# A nanobody against a UspA domain

The target is a UspA domain-containing protein from Actinomycetota. The site spans two helices, a strand and nearby loops.

Target sequence: MKTIVLAYDESPEAGRALEKTVELAKVLSATVVVTSVAPVMHFAGRGIGPYDPADPPGRHRELAHDAVAILTEQGIVAKAVTALGEPGHTIVELADQEKAEMIVLGMSHHPHLSRIFGSVSEDVAHHAHCDVLLVH

Starting nanobody: EVQLQESGGGLVQAGGSLRLSCAASGRTDSILIIGWFRQAPGKEREFVAEISWSGGNTYYADSVKGRFTISRDNAKNTVYLQMNSLKPEDTAVYYCAAWTGIFDTDDYWGQGTQVTVSS

Here is the predicted structure of the unmutated complex.
């Protein structure tokens, strides 16, 4: 069974990545694992708990669930896996665990509006063990 | 290794209030985030509210902001959901869930408690 990992957020680029994932999943008869990663704080003294309070895990759960709902409406078998971690590293780790054929993510030049900006996409592209599709 | 037990559900008139409880036991030191989800008949389970286990940081779905409050009693390993200004749309089975790992596929879930809001 072919699996695509979609890394998702609320950016326009992520929306286009979702649309591309619909097309690819239909052609490949693939299942989709949607992930949204809540970043962890590197310096414990800057926050309370393991995650950034300005970017709470619950919002990432909602985002992943919303994307799965869209995929399911299109007849695609999908599940959500929300995560805590360093976004690029965590996306690659999930793709390895799921034995994904491909990772799809949006690429944005607006870091404030997107969790998946240049450094994350570059990190995924360098470390992934499967195909990576960056959607502009 | 984490067990969750919800309580406090029931029937209430629109505009009324209920308080749900979620008692956690077992390896509670492994909990990072605990919260509430709900599922209405024929619908997908949806996020309601969460609280960080150690920091007390909260987050709410837009549909419940200002009406619901999540809180924690450290001494009892118990999380509460105070639900005010209830609407018929809030009718659902409410589930408590604990996030213990990097991925939420490691979550532990309670059995659920029914909340019914009559007009």
């Amino acid at each position: 069974m072919k699996t695509i990992v979609l890394a998702y957020d609320e950016s326009p680029e992520a929306g286009r990545a979702l649309e591309k994932t619909v097309e690819l999943a239909k052609v490949l008869s693939a299942t989709v694992v949607v992930t949204s990663v809540a970043p962890v704080m590197h310096f414990a003294g800057r926050g309370i708990g393991p995650y950034d309070p300005a970017d709470p895990p619950g919002r990432h759960r909602e985002l992943a669930h919303d994307a799965v709902a869209i995929l399911t409406e299109q007849g695609i078998v999908a599940k959500a896996v929300t995560a805590l971690g360093e976004p690029g590293h965590t996306i690659v780790e999930l793709a390895d665990q799921e034995k994904a054929e491909m990772i799809v993510l949006g690429m944005s030049h607006h870091p404030h509006l997107s969790r998946i900006f240049g450094s994350v996409s570059e990190d995924v592209a360098h470390h992934a063990h499967c195909d990576v599709l960056l959607v502009h | 290794e984490v067990q969750l037990q919800e309580s406090g559900g029931g029937l209430v008139q629109a505009g009324g209030s209920l308080r749900l409880s979620c008692a956690a036991s077992g390896r509670t030191d492994s909990i990072l985030i605990i919260g509430w989800f709900r599922q209405a008949p024929g619908k997908e389970r949806e996020f309601v509210a969460e609280i960080s286990w150690s920091g007390g940081n909260t987050y709410y779905a837009d549909s419940v902001k200002g009406r619901f409050t999540i809180s924690r009693d450290n001494a009892k390993n118990t999380v509460y959901l105070q639900m005010n200004s209830l609407k018929p749309e809030d009718t659902a089975v409410y589930y408590c869930a604990a996030w213990t790992g990097i991925f939420d596929t490691d979550d532990y879930w309670g059995q659920g408690t029914q909340v019914t809001v009559s007009s």

All structures and binding outcomes here are computed predictions, not measurements. Numbering runs sequentially along each chain, without an antibody scheme. Target residues are always labelled as such, and all others belong to the nanobody. Each variant is built from, and compared with, the best design so far, called the working design.

## The CDR1 rim and the base of CDR2

L32 in CDR1 only grazes target L84. Is the L32→P variant predicted to retain, exceed or fall short of the starting design's binding?

It exceeds it in the prediction, and P32 joins the working design. The proline makes no lasting target contact, so contacts do not explain the gain. Its ring may stiffen CDR1 in a useful shape.

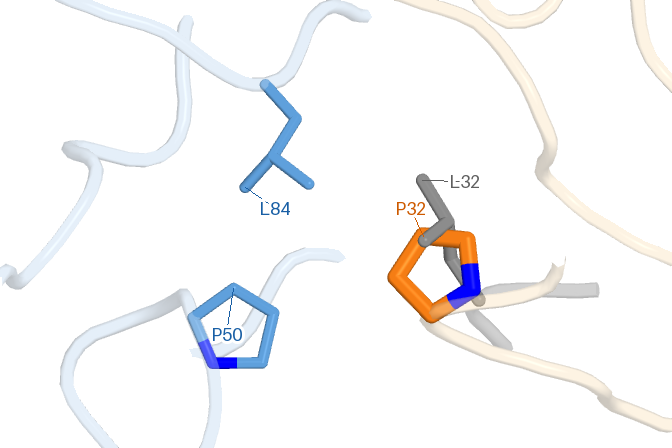
L32→P near target P50 and L84, with the old side chain gray, the new one orange and target residues blue. Throughout, dashed lines are the polar contacts of just the one model drawn; some don't hold up in repeat predictions, and the text doesn't count them.

E50 in CDR2 rests against target P57 and hydrogen-bonds to the backbone of target G58. Does E50→M make the modelled binder stickier?

No, it is predicted to be far less sticky, with no reliable binding position. Methionine lacks the carboxylate that accepts the hydrogen bond, which probably anchors CDR2 at the start of the target helix.

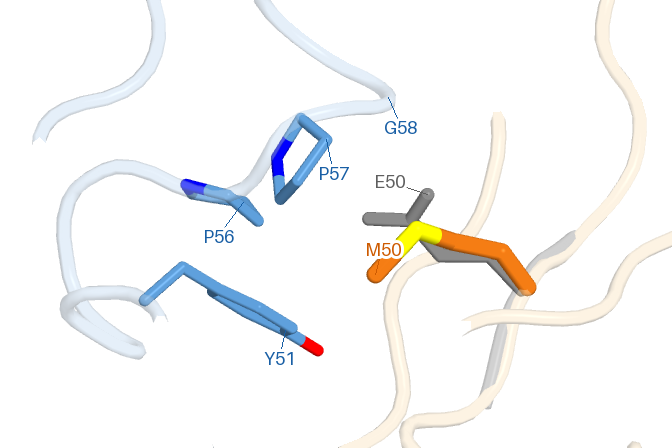
E50→M beside target P56, P57 and G58.

## CDR3 along the target strand, and the flanking loops

F103 in CDR3 lies between target strand residues V81 and A83 and target helix residues T90, E93, L94 and Q97. Does F103→M outperform the working design in predicted binding?

No, it underperforms badly, and its placement is uncertain. Methionine is hydrophobic, but a flexible chain probably cannot fill this groove as a broad ring does.

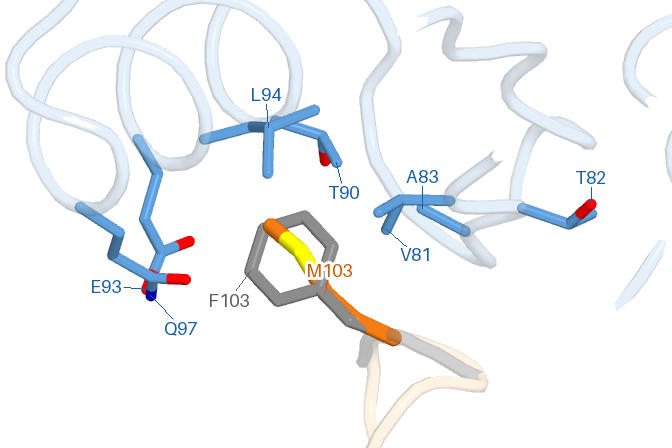
F103→M among target V81, A83, T90, E93 and L94.

N57 in CDR2 touches target P53, while I102 in CDR3 shares a backbone hydrogen bond with target L84. With N57→Y and I102→L, does computed binding hold, rise or fall?

It falls steeply, leaving no trustworthy complex. Leucine can make the same backbone bond, so altered loop shape or tyrosine's bulk may be responsible. The pair does not separate these possibilities.

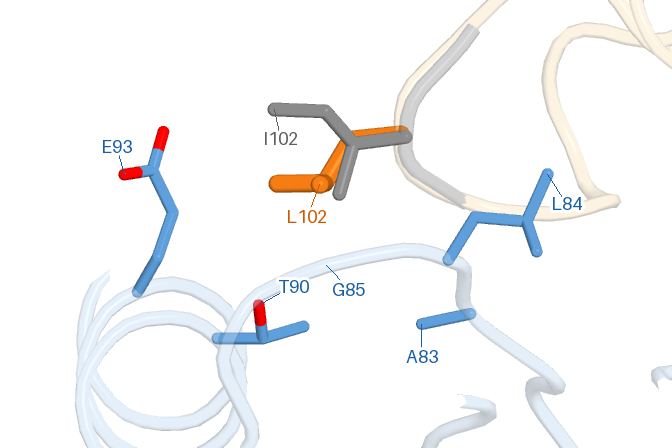
I102→L near target A83, L84 and G85.

D104 in CDR3 forms a salt bridge with target R61 and lies against target T82, hydrogen-bonding to it through both backbone and side chain. Is D104→P expected to make the binder stickier?

No, much less sticky, and no dependable pose emerges. Proline has neither a backbone NH nor a carboxylate, so it probably dismantles this network.

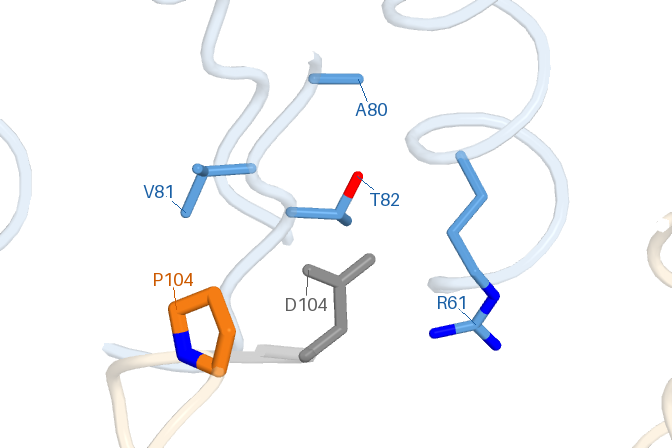
D104→P beside target R61 and T82.

F103→L replaces the ring between the target's strand and helix with a branched hydrophobic chain. Does it outperform the working design in modelled binding?

No, it does far worse and cannot be placed reliably. Taken with methionine, this suggests that the groove needs phenylalanine's size and flatness as well as its hydrophobicity.

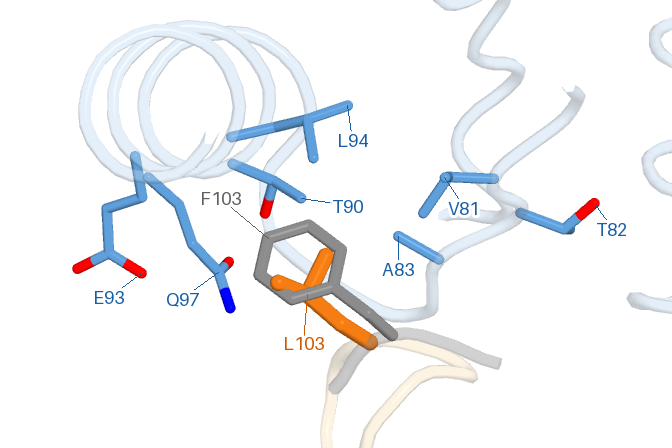
F103→L among target V81, A83, T90 and L94.

F103→N and D104→L change both the groove residue and the partner of target R61 and T82. Does predicted binding match, exceed or fall short of the working design's?

It falls far short, with no credible arrangement. A polar amide in the groove and a hydrocarbon in the hydrogen-bond network both seem poorly matched, though their separate costs are unknown.

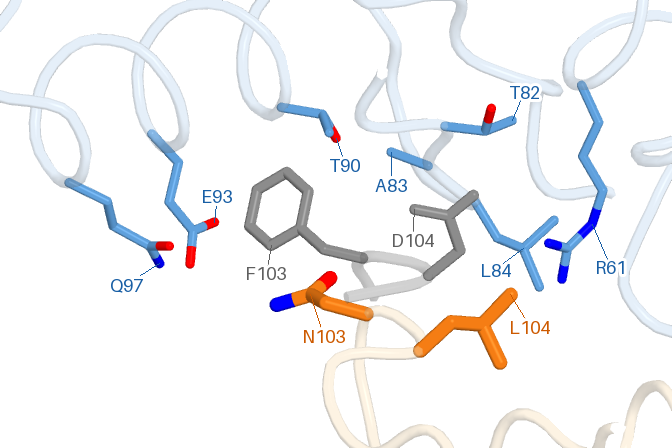
F103→N and D104→L near target R61, T82, A83 and T90.

I33 in CDR1 contacts target Y51, P57 and L84, and T105 in CDR3 touches target V81. Do I33→Y and T105→R make the computed binder stickier?

No, it is predicted to be far less sticky, and its contacts are unresolved. Either larger side chain could crowd the interface.

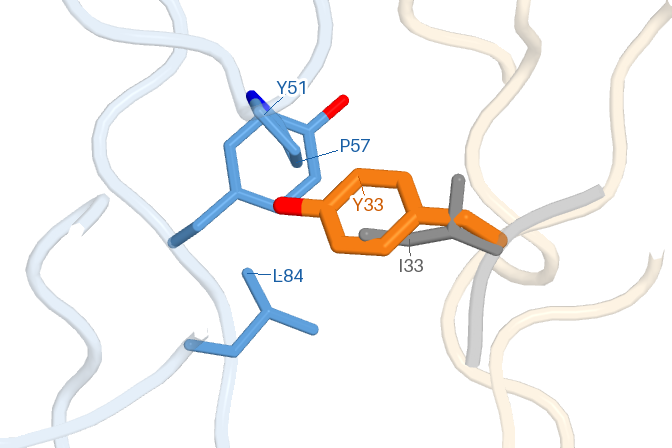
I33→Y beside target Y51, P57 and L84.

D104→Y puts an aromatic ring where aspartate engages target R61 and T82. Is this variant expected to bind better than the working design?

No, far worse, and it has no convincing pose. Tyrosine keeps the backbone NH that proline lacks, which suggests that the small acidic side chain itself matters.

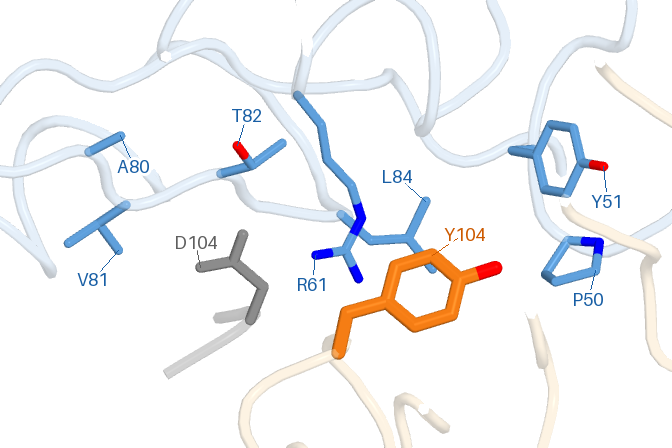
D104→Y near target R61, V81 and T82.

T105→F enlarges the residue resting on target V81. Is modelled binding retained, improved or reduced?

It is greatly reduced, and the binder's position is unclear. Although valine is a hydrophobic neighbour, there may be no room for a ring, or threonine may help shape CDR3.

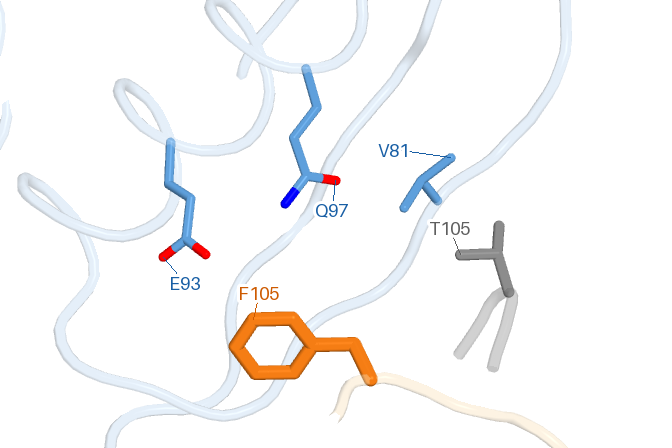
T105→F near target V81, E93 and Q97.

## CDR2 and the target's proline-rich stretch

N57→I changes only the residue touching target P53. Does it make the binder stickier in the prediction?

No, much less sticky, with no interface that can be trusted. A hydrophobic side chain branched close to the backbone may suit this part of CDR2 poorly.

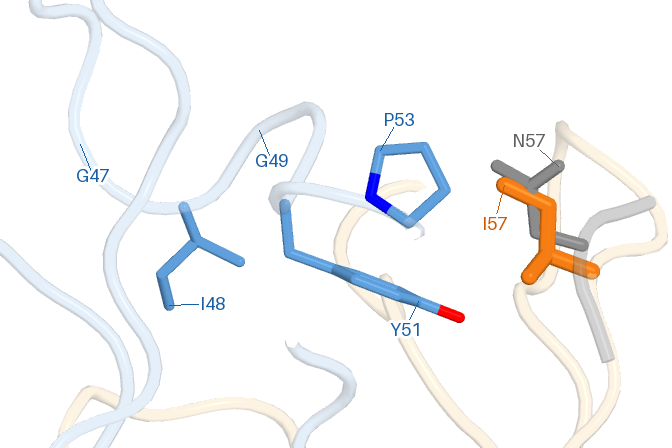
N57→I near target I48, Y51 and P53.

Y59 in CDR2 covers target P56, G58 and R59 and hydrogen-bonds to target E62, while D104 holds target R61 and T82. Does Y59→K with D104→L outperform the working design in computed binding?

No, it underperforms by a wide margin, and its pose is uncertain. Losing D104 could suffice, given the other swaps there, so lysine's own effect is unknown.

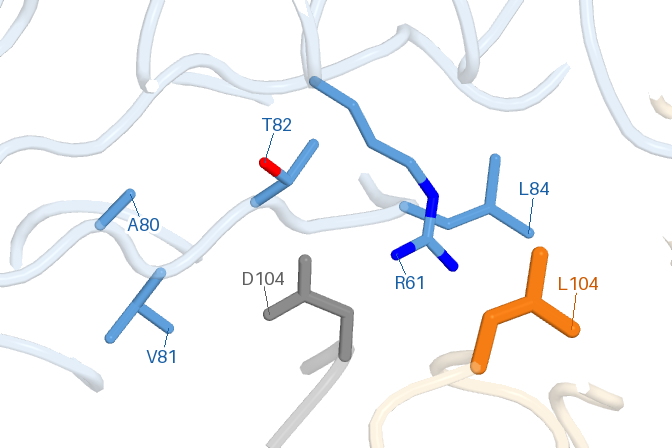
D104→L beside target R61, V81 and T82.

I33 meets target Y51, P57 and L84, and N57 meets target P53. With I33→Y and N57→D, is the variant predicted to retain, exceed or fall short of the working design's binding?

It falls short. Y33 touches only target P57, and D57 has no steady partner. E50 loses its packing against target P57, as does S52 against target Y51. In the framework, F37 gains target H65 and E44 gains target A69 and T72. The binder seems to tilt toward its framework at the expense of its loops, and either swap could cause that.

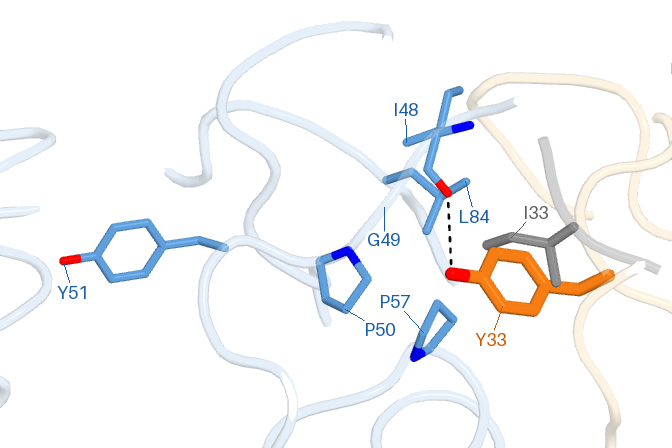
I33→Y near target P50, Y51, P57 and L84.

## Around target R61

S54 in CDR2 has no stable target contact, whereas W99 in CDR3 touches target P57, R61, T82, A83 and L84. Are S54→R and W99→V expected to make the binder stickier?

No, far less sticky, with no reliable complex. Valine may leave a hollow at the centre of the interface, though the arginine could also contribute.

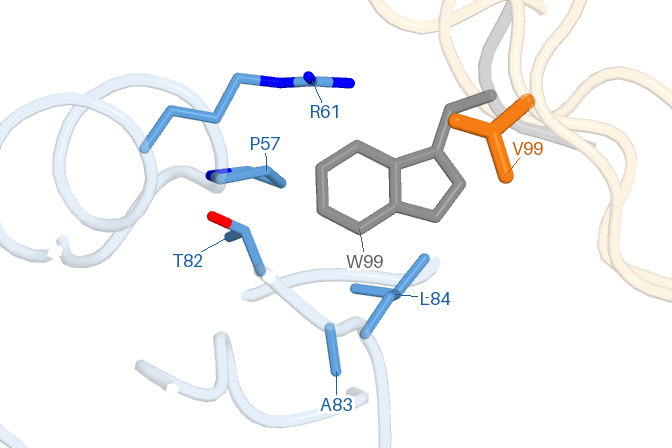
W99→V among target P57, R61, T82 and L84.

D107 in CDR3 makes a salt bridge with target R61. Does D107→W outperform the working design in predicted binding?

No, it underperforms severely and has no well-defined placement. The likely cost is arginine's lost charge partner, perhaps compounded by tryptophan's bulk.

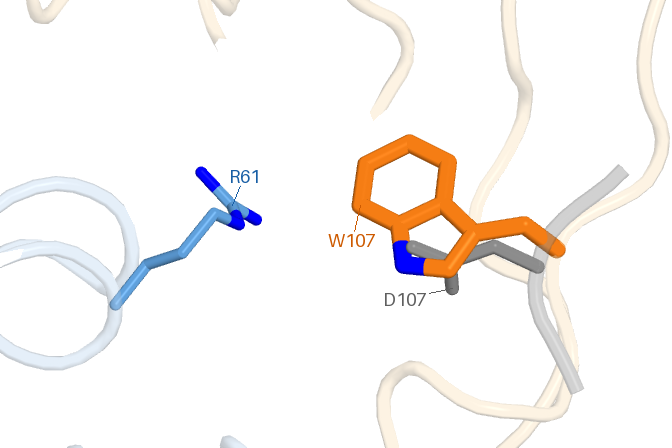
D107→W beside target R61.

D104→E lengthens the acid that engages target T82 and R61, and D107→N neutralizes the other acid paired with that arginine. Does computed binding hold, rise or fall?

It falls sharply, leaving no dependable contacts to inspect. Both swaps are conservative, but the hydrogen bonds may need aspartate's exact reach, and a salt bridge needs charge. Either could explain the loss.

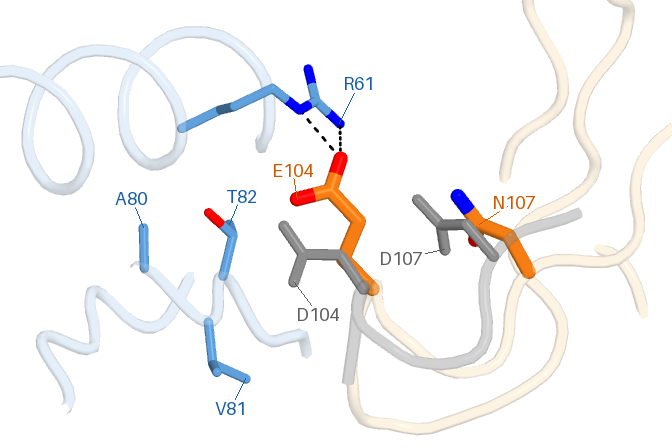
D104→E and D107→N near target R61 and T82.

N57 touches target P53, and W99 spans target P57, R61 and T82 through L84. Do N57→H and W99→Y make the modelled binder stickier?

Yes, it is predicted to be far stickier, and both swaps enter the working design. H57 still touches target P53, while Y99 keeps only target P57 and R61. D104 gains packing against target V81 but loses its salt bridge, and F103 loses target Q97. These contacts do not readily explain so large a gain. A smaller aromatic ring may let CDR3 settle better along the strand, but neither swap can be credited alone.

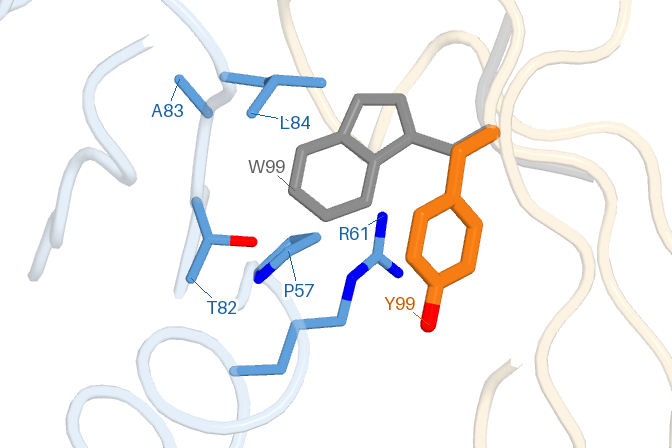
W99→Y among target P57, R61, T82 and L84.

## The whole interface

The best design carries L32→P, N57→H and W99→Y. It is predicted to bind far better than the starting nanobody, and its interface is modelled with confidence.

Final sequence: EVQLQESGGGLVQAGGSLRLSCAASGRTDSIPIIGWFRQAPGKEREFVAEISWSGGHTYYADSVKGRFTISRDNAKNTVYLQMNSLKPEDTAVYYCAAYTGIFDTDDYWGQGTQVTVSS

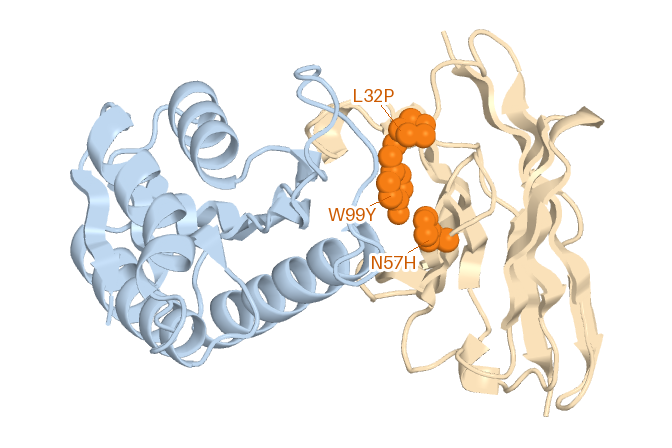
The final complex, with the target pale blue, the binder pale orange and the side chains from L32→P, N57→H and W99→Y as orange spheres.

The predictions favor a CDR3 that pairs with the target's backbone through positions 102 and 104. They favor phenylalanine at 103 for the groove, aspartate at 104 for hydrogen bonds to target T82, a small residue such as threonine at 105, and aspartate at 107 opposite target R61. The second salt bridge, from D104, appears dispensable.

Around target P57 and G58, the favored designs keep E50 as a hydrogen-bond acceptor, with I33 and Y59 packing nearby. Framework rings F37 and F47 lie against the same target helix. Proline is preferred at 32, and histidine at 57 together with tyrosine at 99.

The predictions argue against aliphatic substitutes at 103, bulky rings at 105, isoleucine at 57, and trading the acids at 50, 104 or 107 for hydrophobic residues. Tyrosine at 33 and valine at 99 also look unfavorable, though each appears only alongside another swap.